User: The target is a DUF3710 domain-containing protein, possibly just one domain: MLLTDASEPRALRLDIGAATAGAAPAVTVEAVDGDRSWTLTAPVLTVEEATELAAWLAGLAGDLTLGADEWAALTFTEPVLSLSGRRIPGGGVEVRVAVLGMRAPGAPPGDTTDVVVGLRLTDEDVRDAAVALAGEAARRS

The starting nanobody, numbered sequentially like the target, is: QVQLVESGGGLVQAGGSLRLSCAASGFTGPIDETAWYRQAPGKEREWVAAIYSANGKTKYADSVKGRFTISRDNAKNTVYLQMNSLKPEDTAVYYCYVLFHGGYWGQGTQVTVSA

A model of the two together, with the target as the first chain:
């Protein structure tokens, strides 16, 4: 799935790789902020947790009711990836994604950084991302 | 060896038109998004328009809606910004930005709109 900020040069990609039977899939997370980028490939989500993330995103896009200024949080068994999100007054969502232990291109071995990407998204883009992720998770089940 | 080459900038009278081009080369797969940003003197860089390569969806900043059109020529791997009804407020350096497993900026092309 790909989340692209509505106006800032920021994006987050999360792709679920092929799983071996009985193993958690390799998940690739890419974060982009202008000409800066970071990558992590690790078993940070189970297929069930990826399905949960897709449902959580769909809920933010107006499938569920949230109060004004209410932040919803999502965390997983592996504390590498965490998300928070809220509805923006007038429509759309704000999503904050925190990823631990990412690497910039050309970084020396073991040189990692924790990255937080804040994204302002349209409801349509969040729904499209949720559908894409749900489809990826279903193909890995 | 990624290269983004902008062209089509220049000086134009208010109410006139220009067409900007962003030619992309050296990408090893499908580009996710191509966008135009602009930066006026003493201001922060701002988003203008974007096109998604996968579905061809286009988006525009409110300040340019109805005047600017973004399009893509897949055969030439080139994205265009047709700028009509230009105003002095459109004067800026225009930058192409490509999202492809990271973000890439062009060098910019100057657009100057005289009163």
């Amino acid at each position: 799935m790909l989340l692209t900020d509505a106006s800032e040069p920021r994006a987050l990609r999360l792709d679920i790789g092929a799983a071996t039977a009985g193993a958690a899939p390799a998940v690739t997370v890419e974060a982009v902020d202008g000409d800066r980028s970071w990558t992590l490939t690790a078993p940070v989500l189970t297929v069930e947790e990826a399905t949960e993330l897709a449902a959580w995103l769909a809920g933010l896009a107006g499938d569920l009711t949230l109060g004004a200024d209410e932040w919803a949080a999502l965390t997983f068994t592996e504390p590498v990836l965490s998300l928070s999100g809220r509805r923006i007054p007038g429509g759309g969502v704000e999503v904050r994604v925190a990823v631990l232990g990412m690497r910039a291109p050309g970084a020396p071995p073991g040189d990692t950084t924790d990255v937080v990407v804040g994204l302002r998204l349209t409801d349509e883009d969040v729904r499209d991302a949720a559908v894409a992720l749900a489809g990826e998770a279903a193909r890995r089940s | 060896q990624v290269q983004l080459v902008e062209s089509g900038g220049g000086l134009v009278q208010a109410g006139g038109s220009l067409r900007l081009s962003c030619a992309a080369s050296g990408f090893t797969g499908p580009i996710d998004e191509t966008a135009w940003y602009r930066q006026a003197p003493g201001k922060e860089r701002e988003w203008v328009a974007a096109i998604y390569s996968a579905n061809g969806k286009t988006k525009y900043a409110d300040s340019v809606k109805g005047r600017f059109t973004i399009s893509r020529d897949n055969a030439k791997n080139t994205v265009y910004l047709q700028m009509n009804s230009l105003k002095p407020e459109d004067t800026a350096v225009y930058y192409c930005y490509v999202l492809f497993h990271g973000g890439y900026w062009g060098q910019g092309t100057q657009v100057t709109v005289s009163a």

How does it sit?

Reply: All structures and effects on binding here are a model's predictions, not measurements. The binder's CDR3 lies across target strands and loops, from L2 and A11 to E30 and G34. Its framework residues Y37, W47 and W105 cover the target's S7–P9 loop. CDR1 reaches target R13, while CDR2's K57 and K59 form salt bridges with the target's helical E124, D125 and D128.

User: What do D32R, Y52N and L99Y do? D32 pairs with target R13, Y52 rests on target T4, and L99 contacts target L2, A11 and V32.

Reply: The design scores below the start. Y99 keeps those contacts and hydrogen-bonds to target E30, but N52 has no stable partner and R32 puts positive charge beside target R13. Repulsion and lost packing may outweigh the gain.

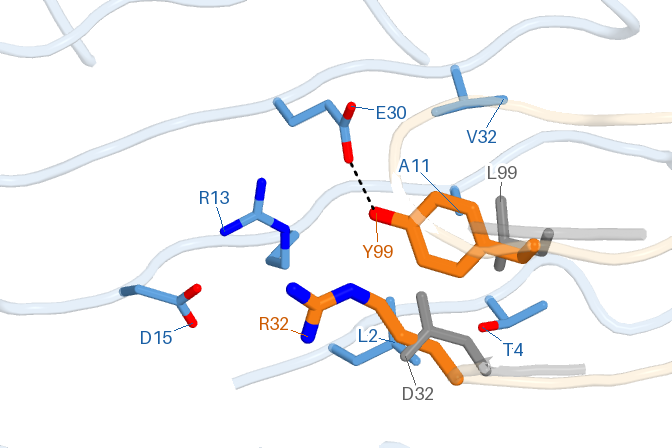
L99Y and D32R near target L2, A11, R13 and E30, with old side chains gray, new ones orange and target residues blue. The close-ups each come from a single predicted structure, whose polar contacts are dashed; the text goes by what most predictions agree on, which may be fewer bonds.

User: And E33Y with H101R? E33 grazes target T4, and H101 hydrogen-bonds to target E30.

Reply: This comes out far behind in the prediction. The model cannot place the binder reliably, so no contacts explain the drop.

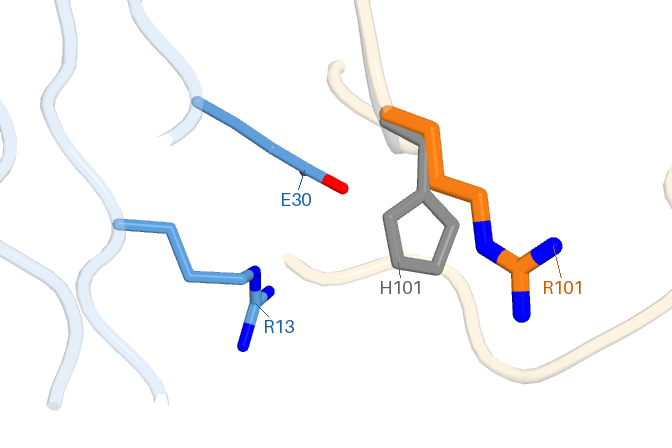
H101R overlaid on the earlier pose, near target R13 and E30.

User: What about Y52F and G102R? Y52 lies against target T4, while G102 skims target V32 and S37.

Reply: The calculation strongly disfavors them and leaves the placement uncertain. Arginine may crowd glycine's spot, though losing the tyrosine hydroxyl could also matter.

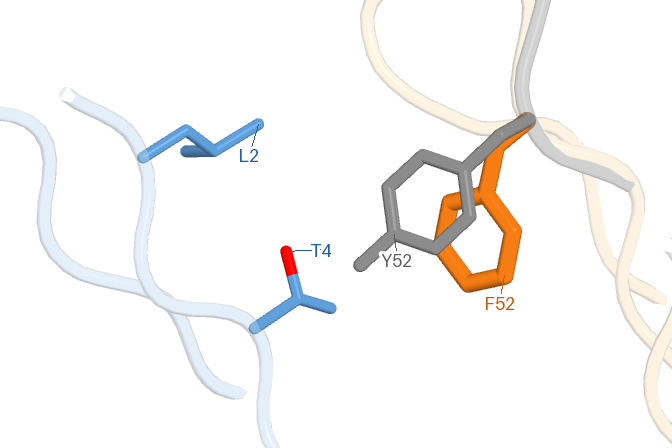
Y52F overlaid on the earlier pose, near target L2 and T4.

User: Suppose L99N comes with G103V? L99 sits in that nonpolar patch, and G103 brushes target V32, G34 and D35.

Reply: By the model, this is much less likely to bind, with no dependable pose. Asparagine probably suits the greasy patch poorly, and valine may strain the loop.

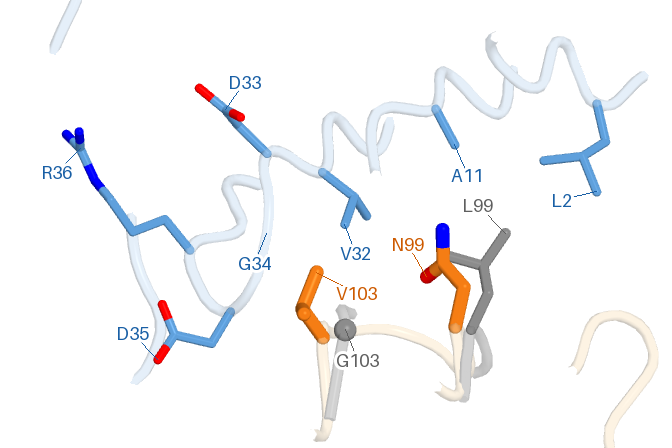
L99N and G103V overlaid on the earlier pose, near target L2, A11, V32 and G34.

User: How does F100G fare? This CDR3 phenylalanine has no lasting target contact.

Reply: It scores above the start and becomes the running best. The backbones of G100 and G102 now hydrogen-bond to target R13 and E30, respectively. Glycine's flexibility probably lets the loop settle against these strands.

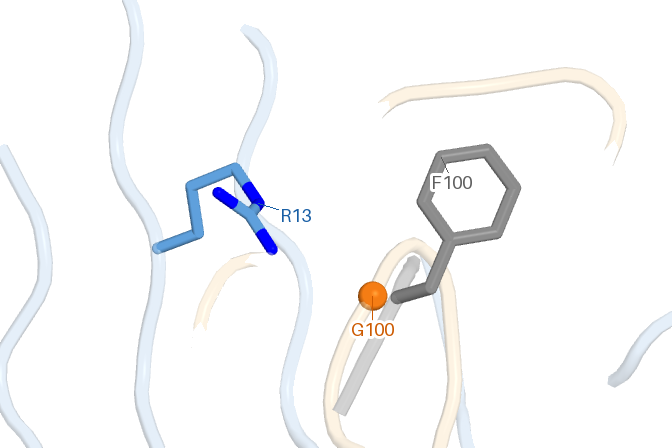
F100G beside target R13.

User: What if D32W and Y97N are added? D32 touches target L2 and R13; Y97 rests on target P9 and hydrogen-bonds to the target's G34 backbone.

Reply: The result is far inferior by the score, and its pose is unresolved. Giving up the salt bridge or the ring against proline could each be costly.

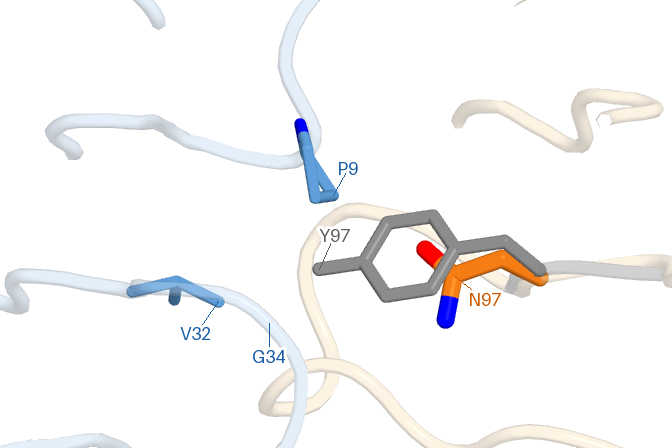
Y97N overlaid on the earlier pose, near target P9, V32 and G34.

User: And L99R with G100F? L99 covers target L2, A11 and V32, and G100's backbone bonds to target R13.

Reply: They score far below the running best, without a trustworthy placement. Since F100 only restores the starting residue, suspicion falls on R99, which brings charge to a hydrophobic patch.

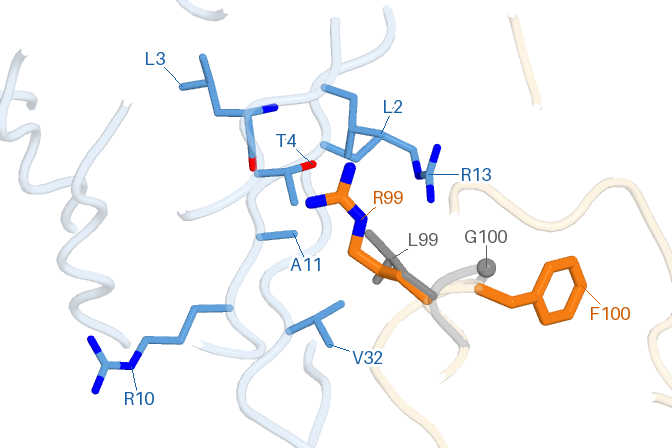
L99R and G100F overlaid on the earlier pose, near target L2, A11, R13 and V32.

User: What happens with D32N, K57R and H101R? In the running best, D32 pairs with target R13, K57 pairs with target E124, and H101 leans on target R13.

Reply: The design comes out far behind in the prediction. No convincing complex emerges, leaving the cause unclear.

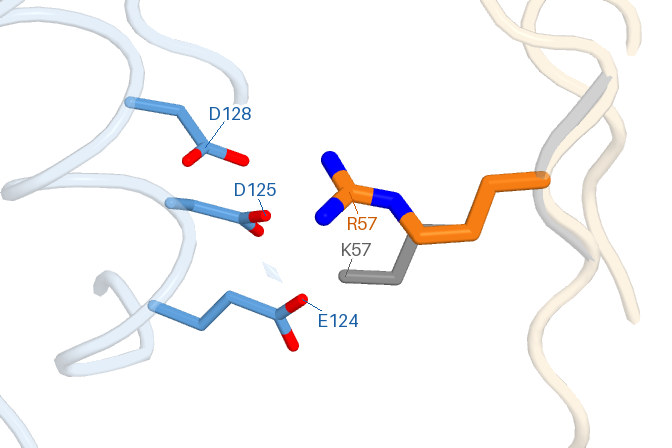
K57R overlaid on the earlier pose, near target E124, D125 and D128.

User: How about D32N, Y52L and Y97L? The old residues meet target L2 and R13, target T4, and target P9 and G34, respectively.

Reply: This is heavily disfavored by the calculation, which settles on no clear pose. Leucine lacks Y97's ring and hydroxyl, a plausible cause that these combined edits cannot isolate.

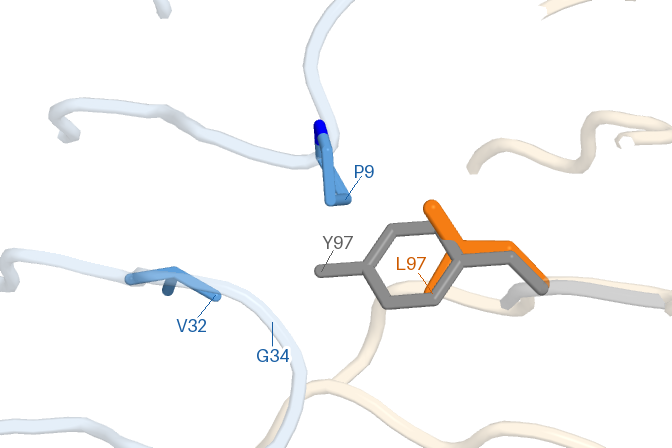
Y97L overlaid on the earlier pose, near target P9, V32 and G34.

User: What of Y52I, K57R and H101R? Y52 contacts target T4, K57 target E124, and H101 target R13.

Reply: Together they are superior by the score, making the new running best. R57 forms salt bridges with target E124, D125 and D128, while I52 only grazes target D125 and R101 sits near the like-charged target R13. Arginine's broad charged tip may suit the acidic helix, but K57R and H101R also appear in a much poorer design, so context matters.

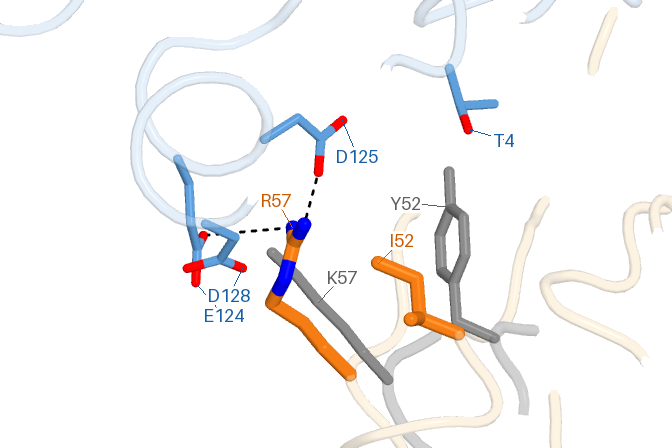
K57R and Y52I near target T4, E124, D125 and D128.

User: And D32N with E33K on top? In CDR1, D32 touches target L2 and pairs with target R13, while E33 now lies against target T4.

Reply: The model rates this more likely to bind, so it becomes the running best. N32 still touches target L2 and hydrogen-bonds to target R13. K33 hydrogen-bonds to target T4 and the target's D5 backbone. Those bonds, and less negative charge facing an acidic target, may repay the lost salt bridge.

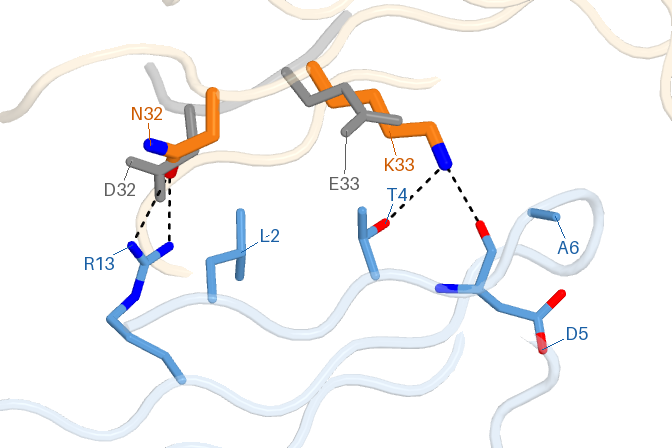
D32N and E33K near target L2, T4, D5 and R13.

User: What do N32S, R57I and Y104W do? N32 bonds to target R13, R57 pairs with target D125 and D128, and Y104 skims target G34.

Reply: The design scores far below the running best and cannot be positioned with confidence. Isoleucine cannot form salt bridges, and serine may be too short to reach target R13.

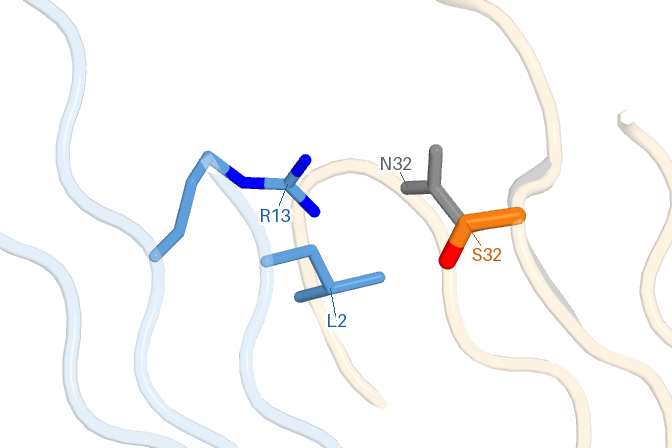
N32S overlaid on the earlier pose, near target L2 and R13.

User: And G103K alone? G103 lightly touches target V32, G34 and D35.

Reply: The calculation disfavors it sharply, and the pose becomes unreliable. Despite the nearby target aspartate, this position probably needs glycine's small size or backbone freedom.

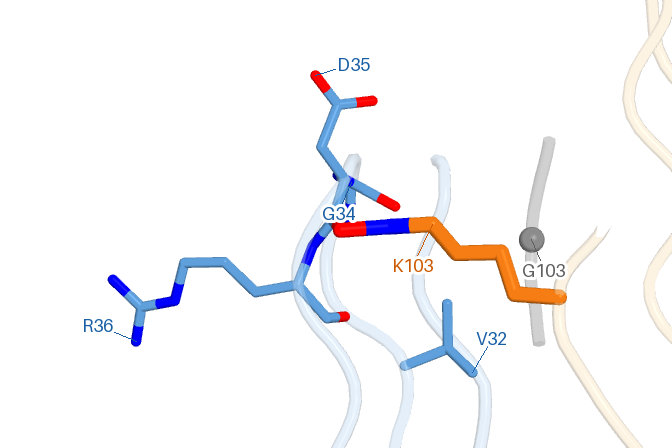
G103K near target V32, G34, D35 and R36.

User: How do Y97W, R101G and G102D fare? Y97 holds target P9 and G34, R101 brushes target R13 and E30, and G102's backbone bonds to target E30.

Reply: They come out behind in the prediction. W97 preserves tyrosine's contacts, and G101 makes only faint ones. D102 hydrogen-bonds to target S37 but brings negative charge near target E30, while binder N32 and G100 lose their bonds to target R13. Repulsion may be shifting the loop.

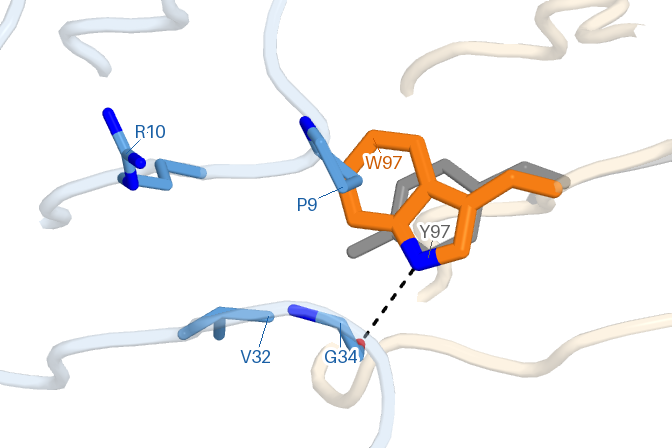
Y97W near target P9, R10, V32 and G34.

User: What about Y97D with G103I? Y97 lies on target P9 and G34, and G103 grazes target V32, G34 and D35.

Reply: This is far inferior by the score, with no credible placement. It removes the ring and replaces the glycine, echoing other poor designs, so either edit could be responsible.

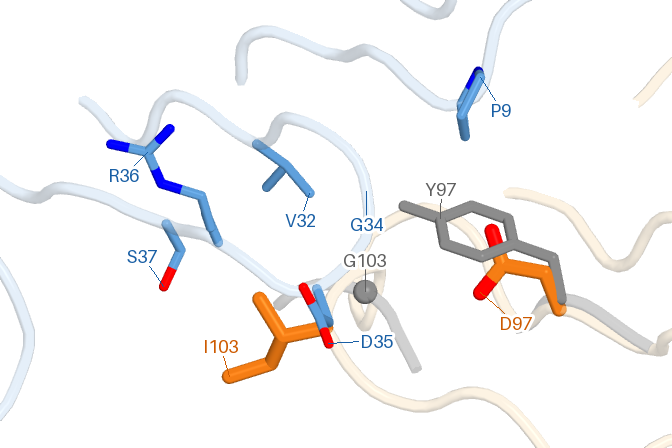
G103I and Y97D overlaid on the earlier pose, near target P9, G34 and D35.

User: Which design is best overall?

Reply: The one carrying F100G, Y52I, K57R, H101R, D32N and E33K. It scores far above the start, with a confidently predicted interface: QVQLVESGGGLVQAGGSLRLSCAASGFTGPINKTAWYRQAPGKEREWVAAIISANGRTKYADSVKGRFTISRDNAKNTVYLQMNSLKPEDTAVYYCYVLGRGGYWGQGTQVTVSA

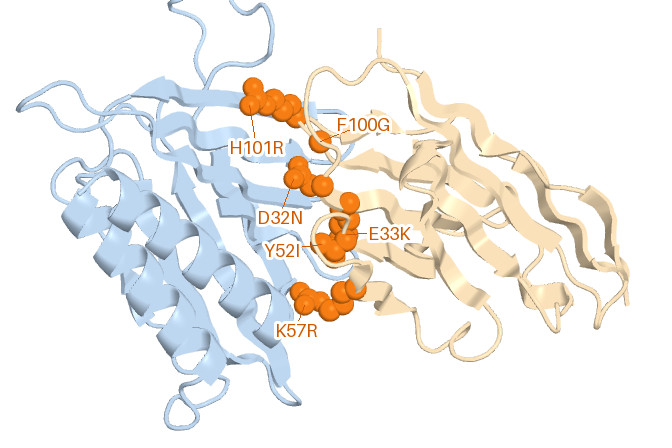
The final complex, with the target pale blue, the binder pale orange and side chains that differ from the start as orange spheres.

User: What does this target want from a binder?

Reply: The predictions favor an aromatic hydrogen-bond donor at binder position 97, against target P9 and G34, and hydrophobic L99 on target L2, A11 and V32. The binder's Y37, W47 and W105, never edited, supply further rings around the target's S7–P9 loop.

They also favor positive side chains at binder 57 and 59, facing the acidic helix, and hydrogen-bonding N32 and K33, facing target R13, T4 and D5. In CDR3, glycine is preferred at 100 and 103, and probably 102, with the backbone at 100 and 102 bonding to target R13 and E30.

Avoid charge at binder 99 and bulk at 103. On the weaker evidence of combined edits, also avoid losing the ring at 97, or placing arginine at 32 or aspartate at 102, beside like charges on the target.